How can a small protein grip the side of a sheet where aromatic rings lie among charged side chains and exposed backbone? It has to cover the greasy parts while leaving the polar groups with partners or with water. That is the problem a DUF3168 domain-containing protein poses for a 63-residue minibinder built around two helices.

The target sequence is: MGSPNLALQAALISTIRGINTAAGTRVYSYIPDNAAYPYVQVWPGFETPIDEECWDRTESTMQIDVWADQLNYIKTKDVAAAIRNALHEQNLTIAGHTVDRIRVESIVYTDDPPLYRARMSISIETQPS

The starting binder, which is the first lead, is: SPDEEPQLTEAEDPEKQAIHNAMARAFFAEKGGKKTLAHKEELYDILNPFYIEFVKKKEAEKQ

Folding the sequences together gives this model.
């Protein structure tokens, strides 16, 4: 089993789809053409070692964006809050790795009409299991 | 349908993940090893366009 990021990205997408937020199942790694608002994008992120001397424990930093148009802009906050509640300090199961901790480190709301974004920064600490 | 395949295959590419991790390592080294939240968010402005270009290139190669 290699990098935890594949399993994390898949698990995040599956988990968010299961919440059934206002975005429903519109949760993607790469946004399809004509995606309806609101939707959620889970970016691939990056990994760094927790101990600089070895890679037994890693920190994955993942970005989750919630996008809405001007007719649904309040929903960016509702969807982001639902995702935070489902992820922050909760258990997450991924294949081949133990998830020691998952944290929502921030949520930043940006108005860029006609689009609205909630950008979530997620930290996940894992070790091989 | 709600069951449309997510685009996880781009996330499954080890070459892409290795590049993201290398860019992250170089970025934090330039910041003196500091991995603050602000630095992480700044790094996303660099990585997100790279990911999009990577996917576009992969899609073009299928043609």
């Amino acid at each position: 089993m290699g990098s935890p990021n594949l399993a994390l990205q898949a698990a995040l997408i599956s988990t968010i789809r299961g919440i059934n937020t206002a975005a429903g199942t519109r949760v993607y790694s790469y946004i399809p053409d004509n995606a309806a608002y609101p939707y959620v994008q889970v970016w691939p992120g990056f990994e760094t070692p927790i101990d600089e001397e070895c890679w037994d424990r890693t920190e994955s930093t993942m970005q989750i964006d919630v996008w809405a148009d001007q007719l649904n802009y309040i929903k960016t906050k509702d969807v982001a809050a639902a995702i935070r509640n489902a992820l922050h300090e909760q258990n997450l199961t991924i294949a081949g790795h133990t998830v020691d901790r998952i944290r929502v480190e921030s949520i930043v709301y940006t108005d860029d009409p006609p689009l609205y974004r909630a950008r979530m920064s997620i930290s996940i600490e894992t070790q091989p299991s | 349908s709600p069951d449309e395949e997510p685009q996880l295959t781009e996330a499954e590419d080890p070459e892409k993940q290795a590049i993201h991790n290398a860019m992250a390592r170089a970025f934090f080294a330039e910041k003196g090893g500091k991995k603050t939240l602000a630095h992480k968010e700044e790094l996303y402005d660099i990585l997100n366009p790279f990911y999009i270009e990577f996917v576009k290139k992969k899609e073009a190669e299928k043609q």

All structures and binding effects here are computed estimates that only experiments could confirm.

Problem: May I ask whether D to L at position 45 of the binder is bad news for binding?

Solution: Yes, it is predicted to be bad news. D45, in the second helix, forms a salt bridge with target R119. Leucine has no charge to offer arginine, which may be why the design finds no reliable docking position. D45 stays.

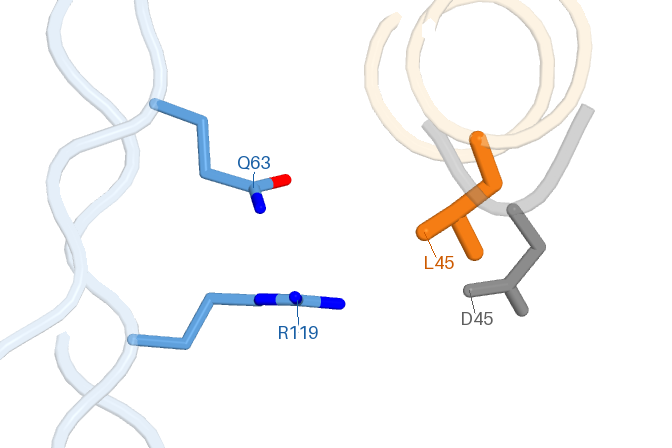
D to L at position 45 beside target Q63 and R119, with the old side chain gray, the new one orange and target residues blue. Throughout, dashed lines are the polar contacts of just the one model drawn; only those that persist from model to model count as bonds in the text.

Problem: Would A to R at position 24 make binding weaker than in the current lead, or stronger?

Solution: Weaker, by prediction. A24, in the first helix, rests against target F46. A long, charged arginine probably cannot fit where a methyl group meets that ring, and the modelled complex becomes uncertain. The mutation is dropped.

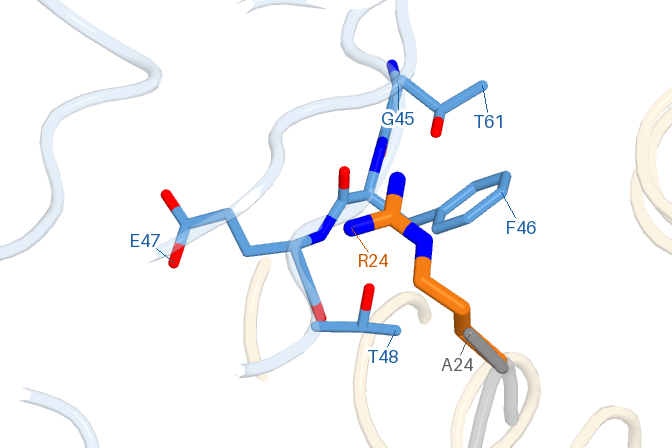
A to R at position 24, overlaid on the earlier pose near target F46, E47 and T48.

Problem: In which direction does N to H at position 21 push binding?

Solution: Downward, as computed. N21, in the first helix, lies against target E47 and hydrogen-bonds to both its backbone and its side chain. Histidine can also hydrogen-bond, but its ring may not reproduce the amide's geometry. No dependable pose emerges, and N21 remains.

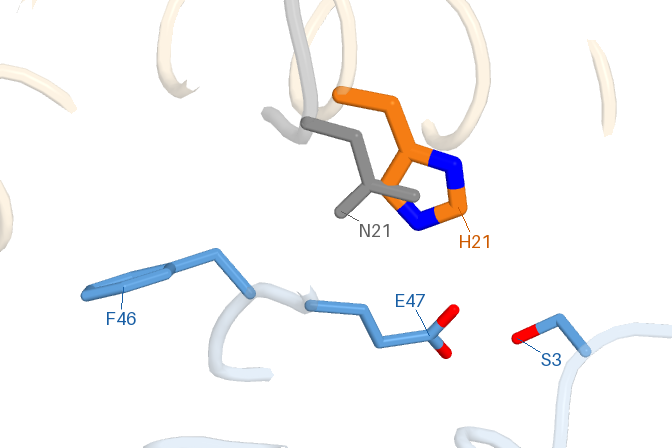
N to H at position 21, with target S3, F46 and E47.

Problem: Suppose P to D at position 6 and A to N at position 11 are present. Does this become a poorer binder?

Solution: Yes, a poorer one is predicted, and neither mutation is kept. P6, in the binder's opening loop, only grazes target I13 and R17, while A11 in the first helix has no lasting contact. Such marginal contacts do not explain why the docking becomes doubtful.

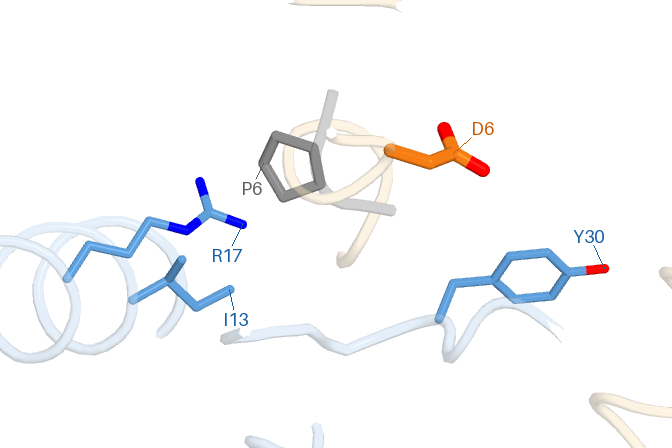
P to D at position 6, with target I13, R17 and Y30.

Problem: Would a design with L to V at position 43 and N to F at position 48 bind better or worse than the current lead?

Solution: Worse, in the prediction. On the second helix, L43 touches target F46, while N48 lies against target W43 and hydrogen-bonds to target Q63. Valine has a shorter reach, and phenylalanine cannot make that bond. Either could account for the unsettled pose, and both are discarded.

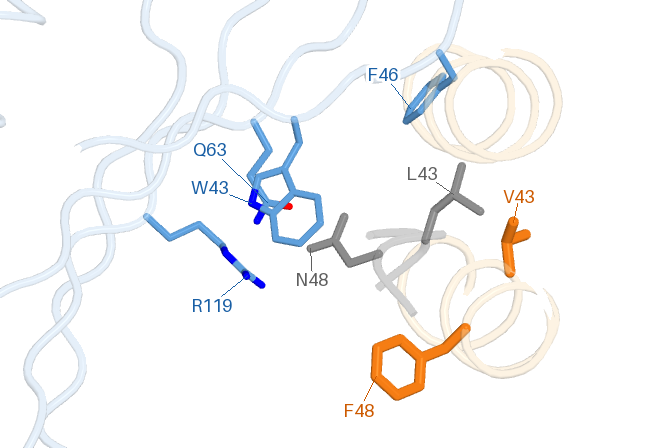
L to V at position 43 and N to F at position 48, overlaid on the earlier pose near target W43, F46 and Q63.

Problem: Is K to M at position 56 bad news for binding, if you don't mind my asking?

Solution: Yes, the computed news is bad. K56, late in the second helix, merely brushes target Y30. Methionine removes a positive charge, but so faint a contact leaves the loss of a clear pose unexplained. The lead keeps its lysine.

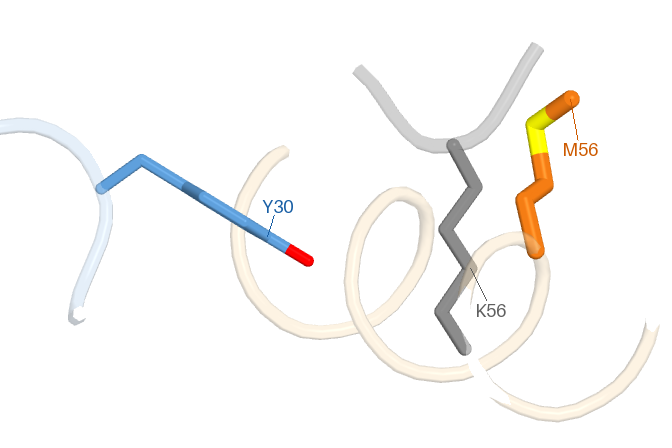
K to M at position 56, overlaid on the earlier pose beside target Y30.

Problem: With E to Y at position 4 and D to N at position 45, would binding be weaker or stronger?

Solution: Weaker is the expectation, so the lead is unchanged. The binder's loop residue E4 has no stable contact, whereas D45 pairs with target R119. Asparagine keeps roughly the shape of aspartate without its charge, and the design cannot be placed reliably. As with leucine, this suggests the charge matters, although position 4 may contribute.

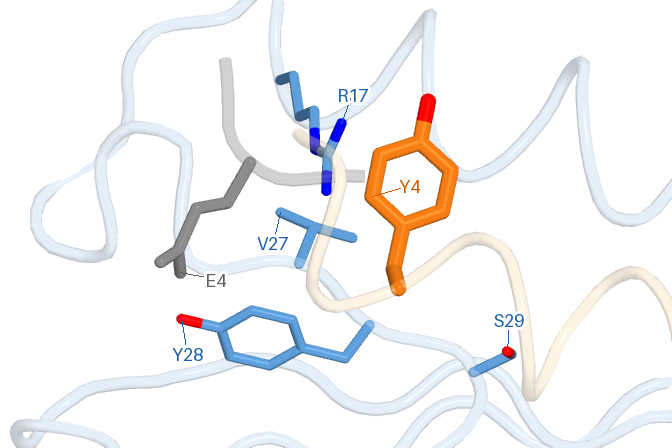
E to Y at position 4, overlaid on the earlier pose near target R17, V27, Y28 and S29.

Problem: Which way does Y to M at position 44 push binding?

Solution: Upward, by a large predicted margin. Y44, in the second helix, lies against target F46, T61, M62 and Q63 and hydrogen-bonds to the backbone of T61 through Q63. M44 gives up those bonds and nestles against target G45, F46 and Q63. A flexible, nonpolar chain may fit this central spot more easily than a rigid ring.

Elsewhere, binder E41 gains contact with target R119 and hydrogen bonds to R119 and S121, while binder H20 no longer rests on target P44 and binder K35 loses its hydrogen bond to target T48. This design becomes the current lead.

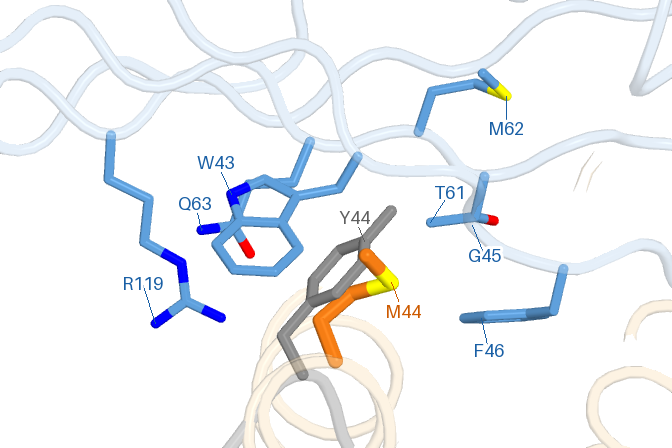
Y to M at position 44, among target G45, F46, T61, M62 and Q63.

Problem: Suppose V to A at position 55 is added. Is the binder poorer for it?

Solution: No, it is predicted to be about as good. Both side chains reach target Y30 from the second helix, so valine's extra bulk seems dispensable. Binder E41 loses its contacts with target R119 at no evident cost. With nothing gained, V55 stays.

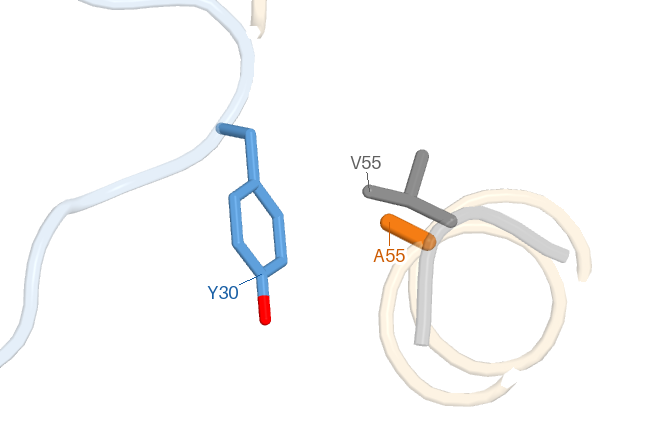
V to A at position 55, beside target Y30.

Problem: Would A to L at position 24 bind better or worse than the current lead?

Solution: Far worse, as modelled. Leucine is ordinarily a good partner for a ring such as target F46, yet putting it in place of alanine leaves no convincing complex. Taken with arginine, this points to a shortage of room. A24 is retained.

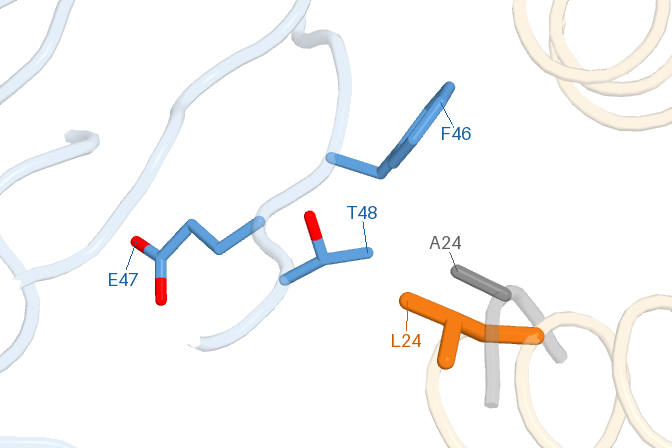
A to L at position 24, with target F46, E47 and T48.

Problem: May I ask whether D to K at position 13, together with K to V at position 35, is bad news for binding?

Solution: Yes, very bad news is predicted, and the pair is dropped. D13 in the first helix has no persistent contact. K35, in the loop between the helices, lies along target T48 and hydrogen-bonds to the backbone of target P49. Valine lacks lysine's reach and amino group, but the charge reversal at position 13 could also underlie the uncertain docking.

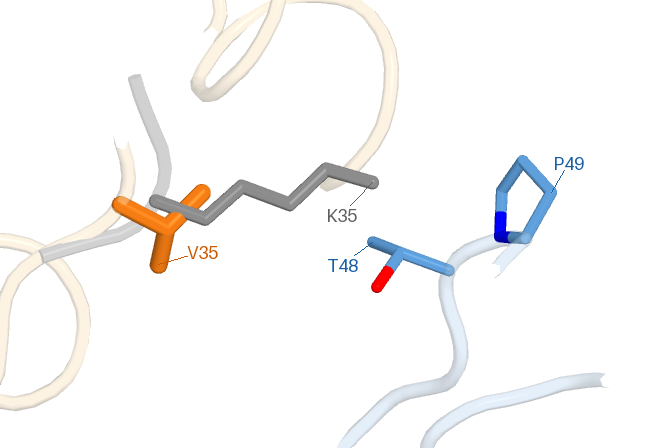
K to V at position 35, overlaid on the earlier pose near target T48 and P49.

Problem: Would A to N at position 24 give weaker or stronger binding than the current lead?

Solution: Much weaker, by computation. The alanine contact with target F46 again gives way to an unreliable pose. Charged, nonpolar and neutral polar replacements all fare badly, so their greater size is the likeliest cause. Alanine stays.

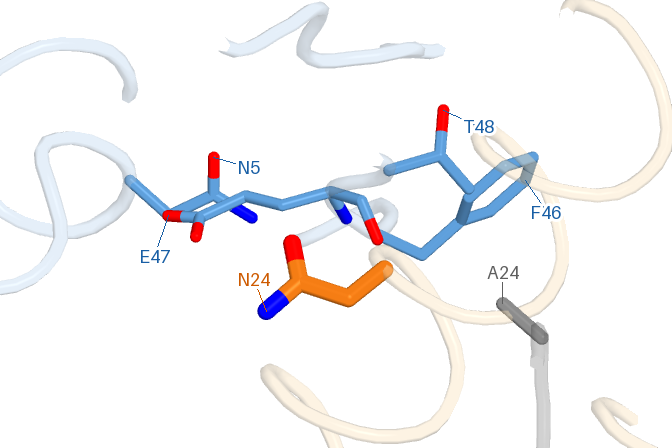
A to N at position 24, overlaid on the earlier pose near target N5, F46, E47 and T48.

Problem: In which direction does F to Y at position 28 move binding?

Solution: Steeply downward, in the prediction. F28, in the first helix, covers target F46 and T48. Tyrosine adds only a hydroxyl, which may be costly to accommodate there, though no trustworthy pose is available to show it. F28 is kept.

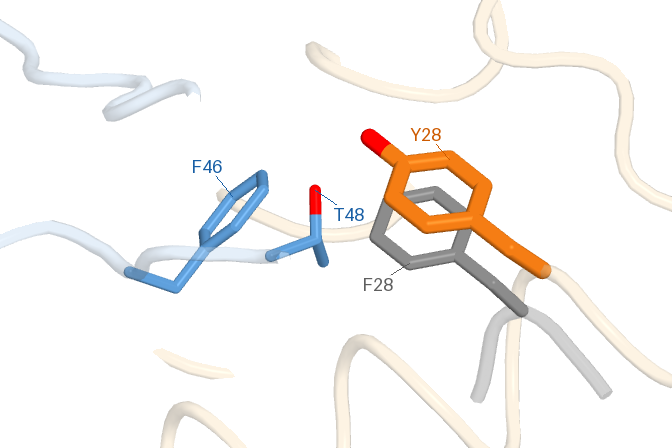
F to Y at position 28, with target F46 and T48.

Problem: Suppose K to R at position 16 is present. Does the binder become poorer?

Solution: No, it is predicted to become better. In the current lead, K16 of the first helix has no steady hold on the target. R16 settles against target P44, perhaps because its broad, flat guanidinium group offers more surface with the same charge. Binder M44 also picks up target M62, while binder K35 loses its bond to target P49 and binder E41 lets go of target R119. R16 joins M44 in the new lead.

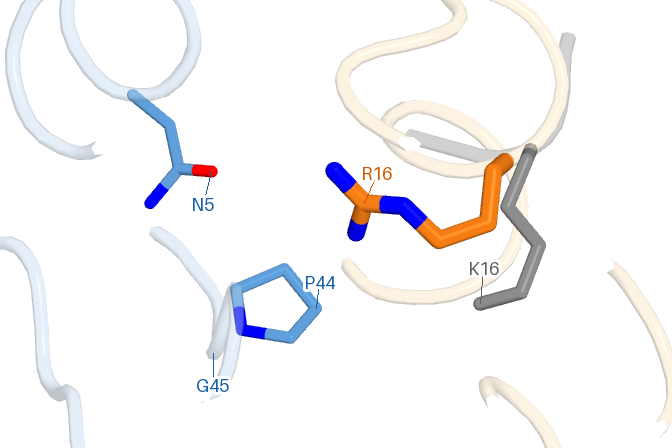
K to R at position 16, with target N5, P44 and G45.

Problem: With R16 in place, would F to Y at position 28 bind better or worse than the current lead?

Solution: Worse, as computed. This time the ring is still modelled against target F46 and T48, but its neighbours shift. Binder K35 trades packing against target T48 for hydrogen bonds to T48 and the P49 backbone, and binder K40 comes away from target F46. The hydroxyl plausibly disturbs the fit around that ring, and F28 stays again.

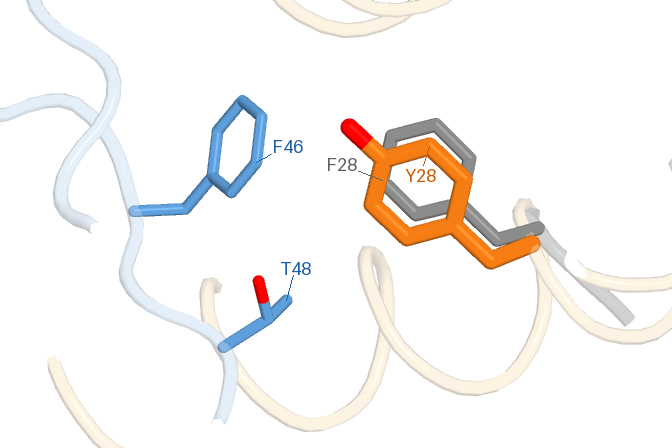
F to Y at position 28, beside target F46 and T48.

Problem: I would like to ask whether E to F at position 41 is bad news for binding.

Solution: No, the prediction is neither good nor bad. E41, in the second helix, hydrogen-bonds to target S106 and S121. F41 instead leans on target R119 and S121, with a backbone hydrogen bond to R119. Binder Q17 gains a bond to target N5 and binder K35 engages target T48 and E59, but binder N48 loses its bond to target Q63. The exchanges appear to cancel, and E41 remains.

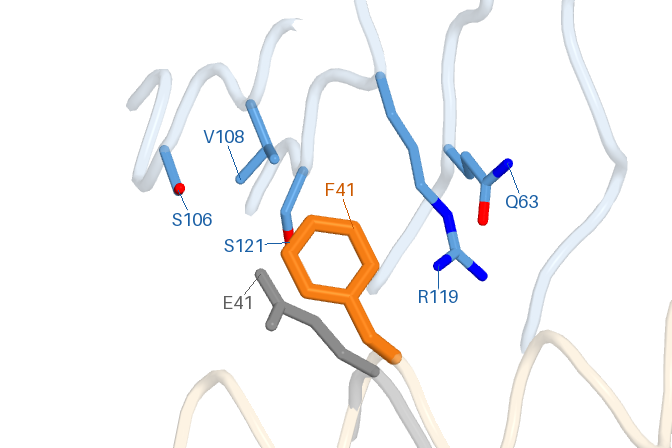
E to F at position 41, with target S106, R119 and S121.

Problem: Would E to L at position 12, with P to E at position 14, make binding weaker or stronger?

Solution: Stronger, by prediction, and both are kept. Early in the first helix, E12 rests on target L6 and P14 just skims it. Neither replacement makes a lasting contact. Instead, binder E10 takes up target L6, and binder R16 gains a hydrogen bond to the backbone of target G45. Removing proline may let the helix settle differently, but neither mutation can be credited alone.

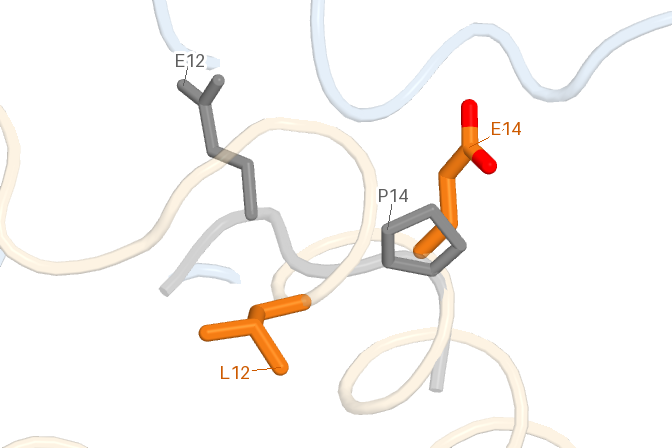
E to L at position 12 and P to E at position 14, with the old binder overlaid on the new pose and no target residue near enough to draw.

The best design overall carries L12, E14, R16 and M44, and is predicted to bind far better than the start, with a well-defined interface.

Its sequence is: SPDEEPQLTEALDEERQAIHNAMARAFFAEKGGKKTLAHKEELMDILNPFYIEFVKKKEAEKQ

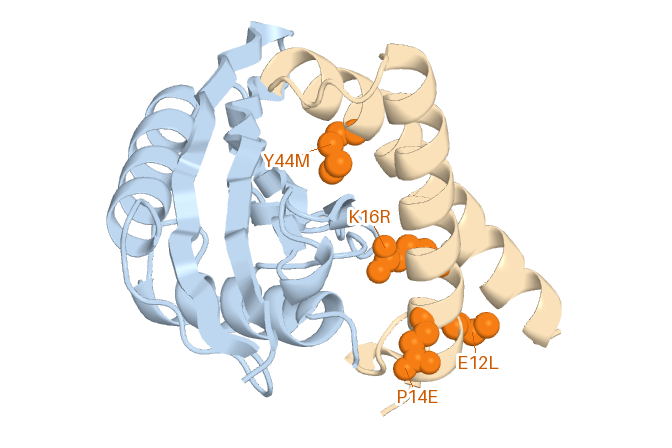
The whole final complex, with the target pale blue, the binder pale orange and the side chains that differ from the start as orange spheres.

What, then, does this target want? The predictions favor a close nonpolar fit around target F46, supplied by binder A24, F28, L43, M44 and L47. Position 24 does best small, position 28 with a ring lacking a hydroxyl, and position 44 with flexible methionine in place of tyrosine. Further along, binder N48, Y51, I52 and V55 cover the patch around target W43 and Y30.

Around that core, the predictions favor matched polar groups on the binder: an amide at 21 for target E47, a negative charge at 45 for target R119, and arginine at 16 for target P44 and G45. Binder positions 41 and 55 are more forgiving, accepting phenylalanine and alanine respectively. The changes to avoid are bulk at 24, tyrosine at 28, histidine at 21, loss of charge at 45 and, for unclear reasons, methionine at 56. Keeping binder K35, L43 and N48 also looks prudent, although the evidence for them comes only from paired mutations.